Interviewer: The starting design is a 77-residue minibinder against single-stranded DNA-binding protein from Candidatus Pseudoruminococcus.

The binder starts as: GEETLEERIDREFYEFLEENEGENFMNVAANFEQEKLEEYPGVSEEELDSIFKRIIRRYIYLGEEAAKEEYRRRYLR

The target is: MLNKVMLQGRLTDYPELKHTKSNKAVVDFFLAVEENRAVNGERNSNFFRCEAWGSTAEFICKYFEKGQQIIVDGRLSSNTYTDKDNVKRTNIFIVVEGVNFCGAKSSEAQQKEFENSFDTDMDVIS

Modelled complex:
Amino acid sequence: MLNKVMLQGRLTDYPELKHTKSNKAVVDFFLAVEENRAVNGERNSNFFRCEAWGSTAEFICKYFEKGQQIIVDGRLSSNTYTDKDNVKRTNIFIVVEGVNFCGAKSSEAQQKEFENSFDTDMDVIS
Amino acid sequence: GEETLEERIDREFYEFLEENEGENFMNVAANFEQEKLEEYPGVSEEELDSIFKRIIRRYIYLGEEAAKEEYRRRYLR
């Protein structure tokens, strides 16, 4: 069954490797992806939740940092849960299957701009 | 002169990438790391991991093709 996604974006934070109770490596992270079209001279970013497992998770955490450009490919996945108000909710995320990257010349310029746009308080208290 | 361990691993990674052209970089890098851990049992895993990080992060920073071209220019002409 066809289910494929490919995105180029920047990590919004430092990836932190975690392990499940069964000792499987996992990382959850967000990618900021700029839209190609500018509106009123500004490019909007979309934020996509990503999840990687095993050696893919280890690779991302070992070699990529906050603000660094990354190319991911994988599949869309979802989970459904019922919240405390008995409302069925669905989270959609990307399960990363492959990682790639592009050259630093363009990435350095974009990384500095990205970091400056996040130089404010990104403290999201749940 | 004599090749340092890091210079040897750098050359071996370049050669490994050429041998596995077209394969996913993440998979190639992971396989390479595993092979070198087995090939150099007398070198601590920490030291090898540091070497892998310096080499592989350079490829990620420059881009795979640019990093290969820089290696060719520096060492192969």

How do they sit together?

Designer: Every structure and binding verdict here is computed, not measured. Binder helices 2 and 3 cover a largely aromatic patch formed by the target's F59, Y63, F64, V99 and F101. The binder's F25, M26, I56 and I60 supply the nonpolar contacts, while its E33 and D49 form salt bridges with target K62.

Interviewer: What happens in the first step, R57->S + Y59->W + E64->M?

Designer: It is predicted to impair binding. In the parent sequence, the best design so far, R57 on helix 3 hydrogen-bonds to the backbone of target K62 and lies against target Y63. Serine is probably too short to do both. The other two positions only graze target F101. The variant has no reliable placement, so its new contacts are unknown.

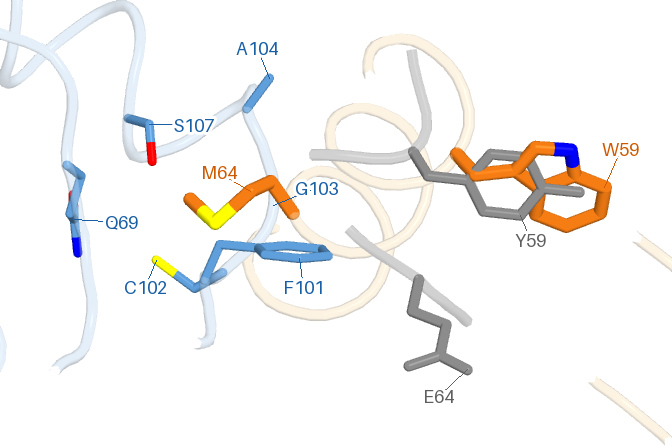
Y59->W + E64->M overlaid on the parent's pose near target F101 and A104, with old side chains gray, new ones orange and target residues blue. Here and below, any dashes link polar atoms that lie close in one sampled model; the text counts only contacts that most of the models share.

Interviewer: And M26->I + K53->Q + I60->W?

Designer: That comes out behind in the prediction. Binder M26 rests on target T56, F59 and V99, binder K53 meets target K62, and binder I60 nestles among four target aromatic rings. Tryptophan may crowd that space, but no dependable pose emerges to separate the three mutations.

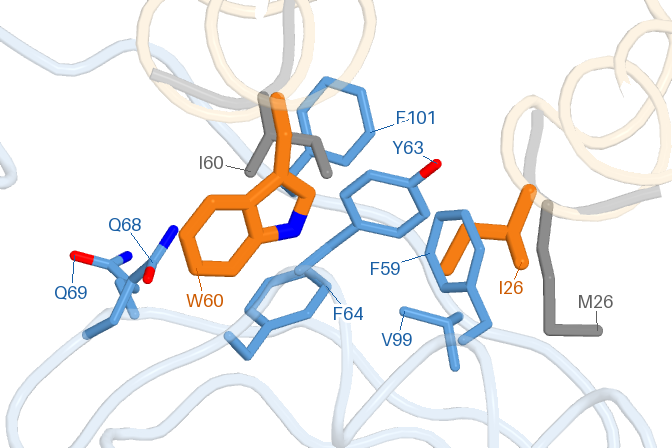
I60->W + M26->I overlaid on the parent's pose, with target F59, Y63, F64 and F101.

Interviewer: How about N24->D + F52->V + K53->R?

Designer: These mutations are predicted to diminish binding. The parent's loop residue N24 skims target G98 and V99, and its F52 brushes target Y63. Shrinking F52 might loosen the binder's own helix packing, though with the variant's position uncertain, the contacts give no clear cause.

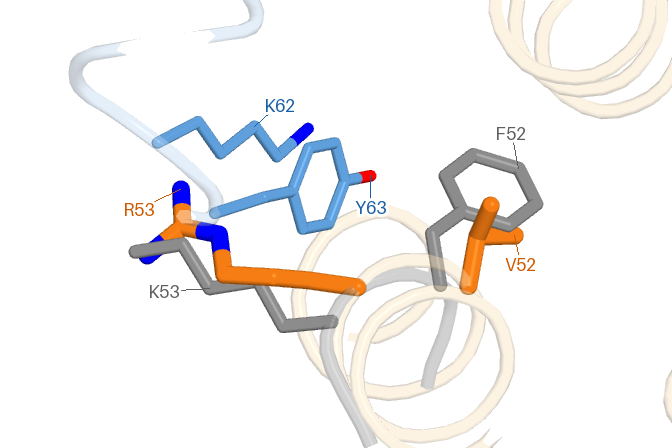
K53->R + F52->V laid onto the parent's pose beside target K62 and Y63.

Interviewer: What does F52->L + E64->P do?

Designer: It comes out about level in the prediction, so the parent sequence stays. Leucine brushes target Y63 as phenylalanine does, and the proline, in helix 4, makes fuller contact with target F101. Binder R57 gains a salt bridge with target E65, while binder Y61 trades target E108 for F114. These changes may cancel.

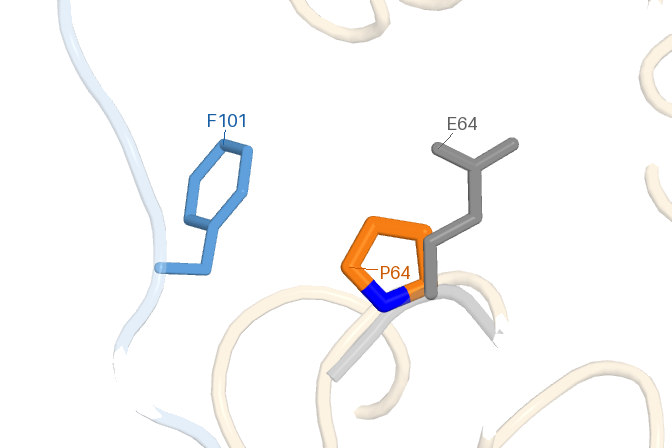
E64->P beside target F101, with the old binder laid onto the new pose.

Interviewer: What about I56->A + I60->L + E64->D?

Designer: The prediction puts it behind. Both isoleucines face target Y63 from helix 3. Alanine removes much of one side chain and leucine reshapes the other, which plausibly spoils the fit, although the new arrangement is unresolved.

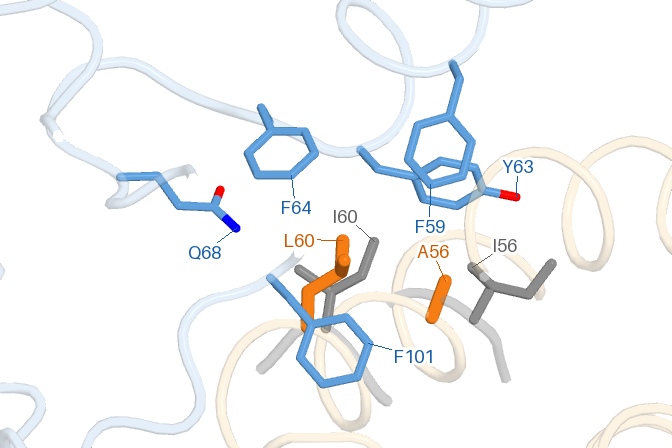
I60->L + I56->A with target F59, Y63, F64 and F101.

Interviewer: And N24->L + R57->Y?

Designer: This pair is predicted to impair binding, and the model cannot place it reliably. A rigid tyrosine may not reproduce arginine's flexible reach to the backbone of target K62. The leucine also removes a polar group from the binder's loop, so either could be responsible.

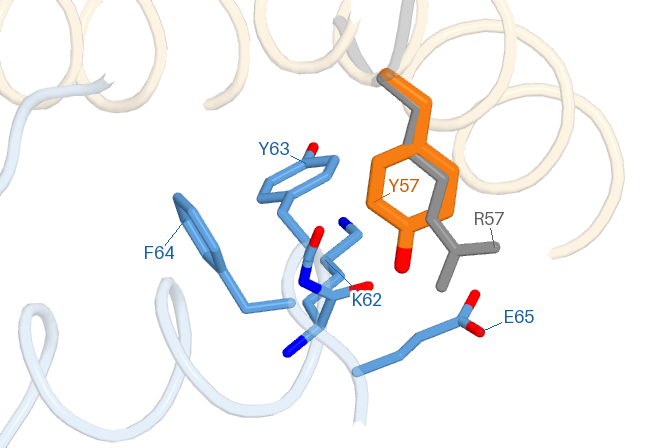
R57->Y overlaid on the parent's pose near target K62, Y63 and E65.

Interviewer: How does F52->I + I56->L + R57->E fare?

Designer: It falls behind in the prediction, with no trustworthy pose. All three original residues touch target Y63 to some degree. Glutamate cannot donate arginine's hydrogen bond, and it may be repelled by nearby target E65.

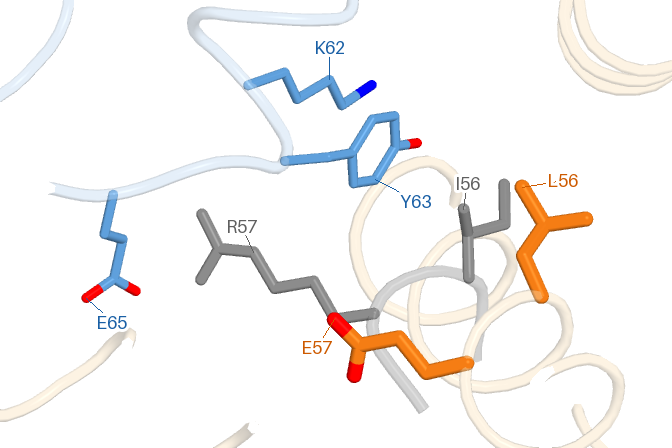
R57->E + I56->L laid onto the parent's pose, with target K62, Y63 and E65.

Interviewer: And E33->D + I56->L + R57->E?

Designer: That too is predicted to diminish binding. Binder E33, on helix 2, pairs with target K62 and hydrogen-bonds to target Y63. Aspartate keeps the charge but is one carbon shorter and may not reach. The placement is uncertain, and the two mutations shared with the previous step could suffice.

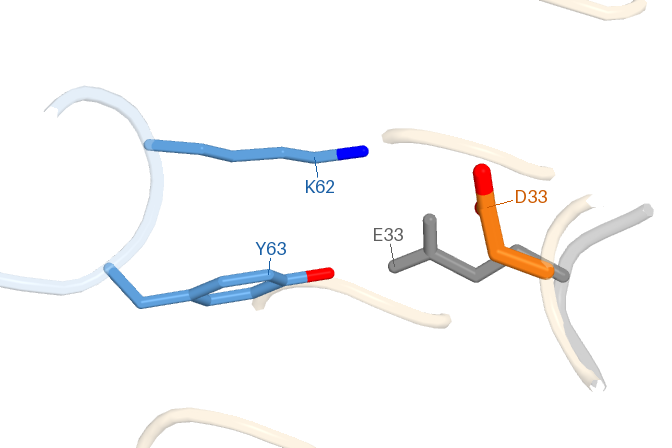
E33->D overlaid on the parent's pose beside target K62 and Y63.

Interviewer: What comes of L37->Y + K53->E?

Designer: It comes out behind in the prediction, again without a settled pose. Binder L37 has no lasting target contact, while binder K53 lies along target K62. An acid beside that lysine looks attractive, but the binder already has E33 and D49 there, and another might repel them.

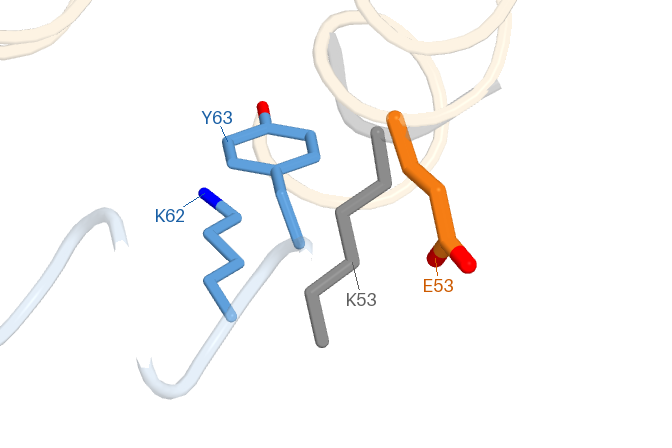
K53->E with target K62 and Y63.

Interviewer: What about E33->L + F52->M + L62->Y?

Designer: The step is predicted to impair binding. Leucine can make neither of binder E33's polar bonds, which seems the likeliest cause, since binder F52 and L62 only skim the target, the latter at target G103 and A104. The new contacts cannot be read with confidence.

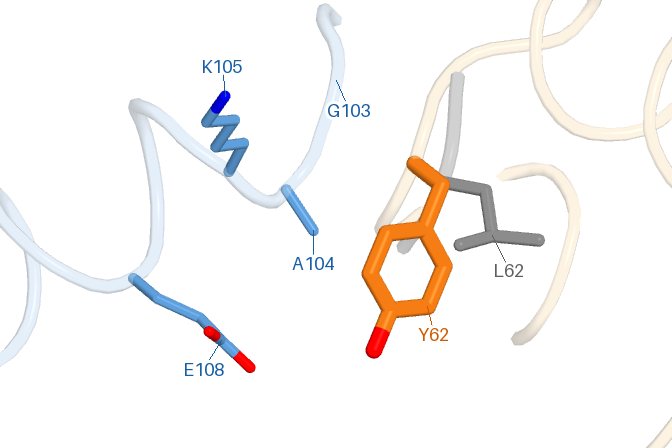
L62->Y laid onto the parent's pose near target G103, A104 and E108.

Interviewer: And F52->Y + I56->V?

Designer: The pair trails the parent sequence in the prediction and has no dependable placement. Valine trims a side chain that supports target Y63, and tyrosine adds a hydroxyl close by. Even conservative changes may disturb this spot.

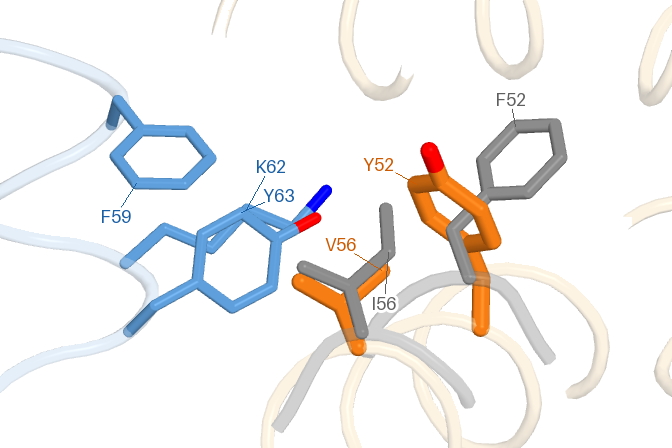
I56->V + F52->Y with target F59, K62 and Y63.

Interviewer: How about A29->V + K53->R + A66->E?

Designer: This is predicted to boost binding greatly, and it becomes the parent sequence. On helix 2, alanine hardly reaches target F59, whereas valine presses against both F59 and Y63, probably filling a gap. Binder R53 adds a hydrogen bond to the backbone of target K62, and binder position 66 stays off the interface.

The binder also shifts. Its N24 bonds to the backbone of target V99, its F25 meets target N100, and its E33 leans on target Y63. Its I60 leaves target F59 and F101, and its Y61 loses a backbone bond to target A104. Valine is a tempting explanation, since K53->R also appears in a losing step, but nothing isolates it.

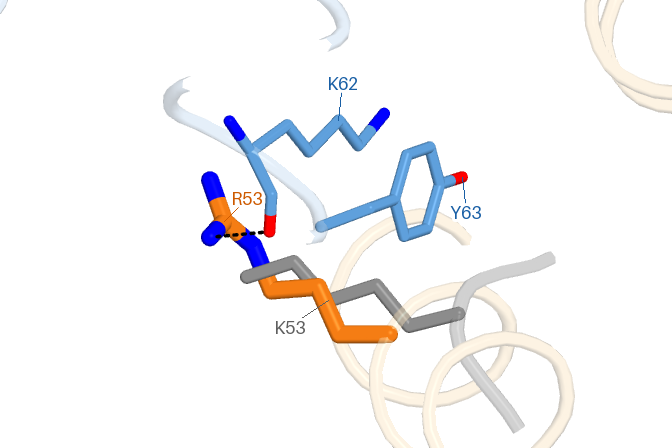
K53->R with target K62 and Y63.

Interviewer: From there, what does N31->D + D49->Y + Y61->E do?

Designer: It comes out far behind in the prediction. Binder D49, on helix 3, loses its salt bridge to target K62, which tyrosine merely grazes. Binder E61 makes only glancing contacts, and D31 no steady ones. The pose moves, and binder N24 and R53 lose their bonds to the target backbone. The missing charge pair plausibly contributes.

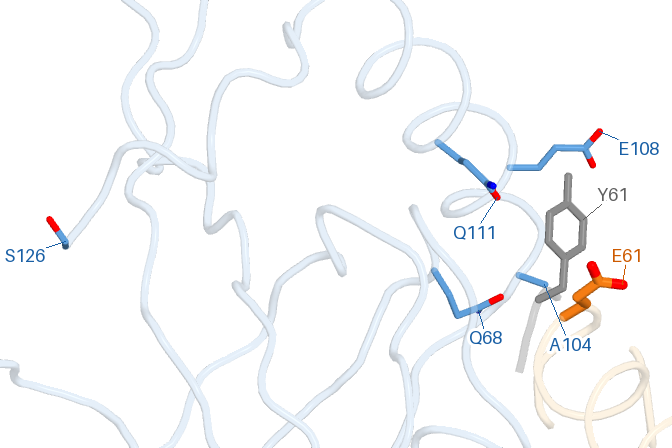
Y61->E with target Q68, A104 and E108.

Interviewer: And M26->Q + Y61->R?

Designer: The pair is predicted to improve binding and is carried forward. Glutamine keeps methionine's contacts, including a backbone-to-backbone bond with target V99, and its amide adds hydrogen bonds to target T56 and the V99 backbone. Arginine replaces a faint touch on target Q68 with a salt bridge to target E65. As the pose adjusts, binder I60 regains target F101 and binder R53 loses its hydrogen bond. Either mutation could account for the gain.

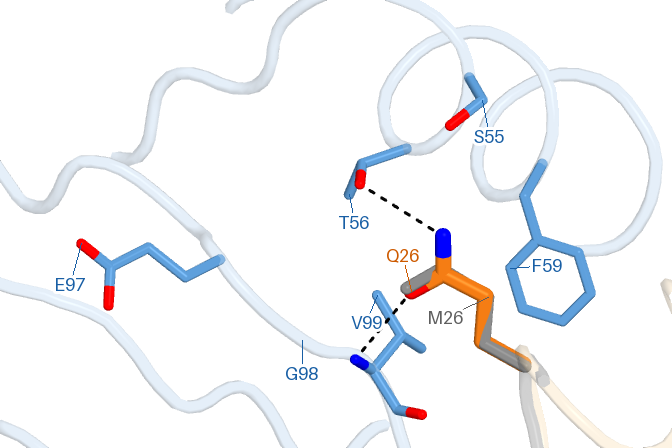
M26->Q with target T56, F59 and V99.

Interviewer: What happens with E64->P + K68->F + R74->K?

Designer: It comes out ahead in the prediction and becomes the parent sequence. All three lie in helix 4, but only position 64 steadily touches the target. Glutamate meets target G103, whereas proline's ring lies against F101, C102 and G103. That broader contact may explain the gain, though the same proline with F52->L comes out level earlier, so the pose or the accompanying mutations may matter.

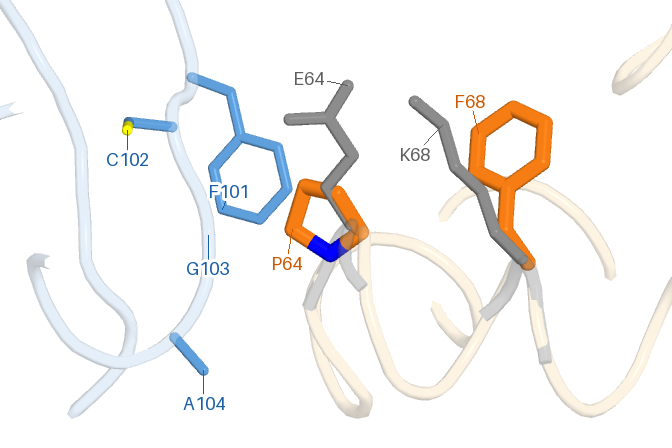
E64->P + K68->F with target F101, C102 and G103, the old binder laid onto the new pose.

Interviewer: What about N24->Q + F25->K + Q26->T?

Designer: That is predicted to diminish binding sharply. Lysine keeps contact with target N100 and F101 but loses F59 and F64, rings that suit phenylalanine. Threonine still meets target F59 and V99 but no longer T56. The binder shifts, and all three positions lose their hydrogen bonds to the target, suggesting that this stretch acts as an anchor.

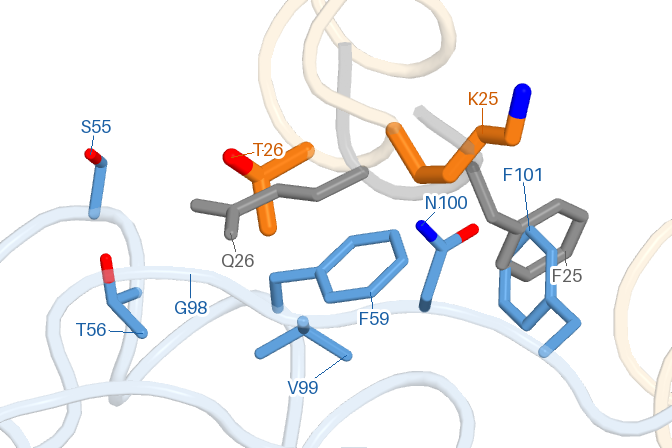
F25->K + Q26->T with target T56, F59, V99 and F101.

Interviewer: And A30->L + N31->R + K36->M?

Designer: Predicted binding is essentially unchanged, and the parent sequence stays. None of these helix 2 positions has a steady target contact beforehand, and afterward only the leucine brushes target F59.

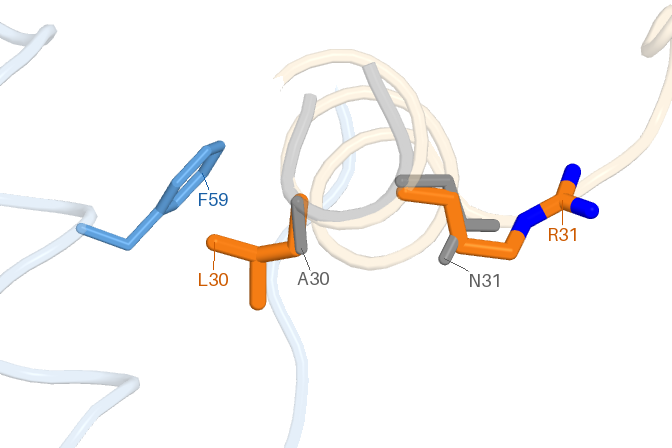
A30->L + N31->R with target F59.

Interviewer: Which design is best overall?

Designer: The one carrying M26->Q + A29->V + K53->R + Y61->R + E64->P + A66->E + K68->F + R74->K. It comes out far ahead of the start in the prediction, with a confidently modelled interface, although binder R61's salt bridge is not among its final contacts.

Its sequence is: GEETLEERIDREFYEFLEENEGENFQNVVANFEQEKLEEYPGVSEEELDSIFRRIIRRYIRLGPEEAFEEYRRKYLR

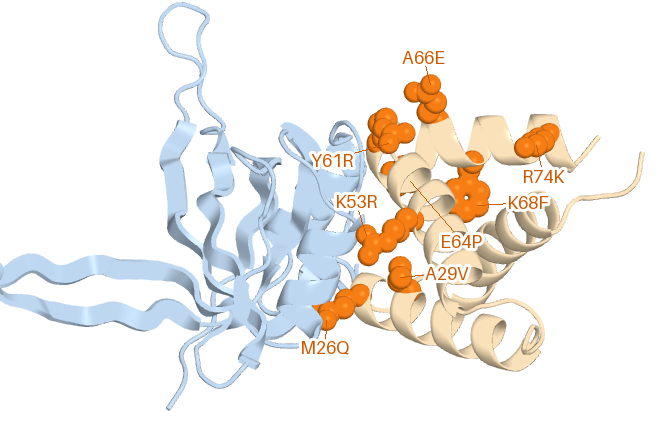
The whole final complex, target pale blue and binder pale orange, with side chains that differ from the start as orange spheres.

Interviewer: So what does this target want from a binder?

Designer: The predictions favor closely fitted nonpolar side chains over the target's aromatic patch: binder F25, V29, I56 and I60, with Y59 and P64 against target F101. Around these, they favor amides at binder positions 24 and 26 to bond with the backbone of target V99, the glutamine also reaching target T56. Target K62 is best met by the binder's acids E33 and D49 and its long arginines R53 and R57.

They disfavor removing those acids, replacing binder R57, reshaping I56 or I60, or rewriting positions 24 to 26 in ways that lose the ring and hydrogen bonds. Because the mutations come in groups, each single-position preference remains an inference.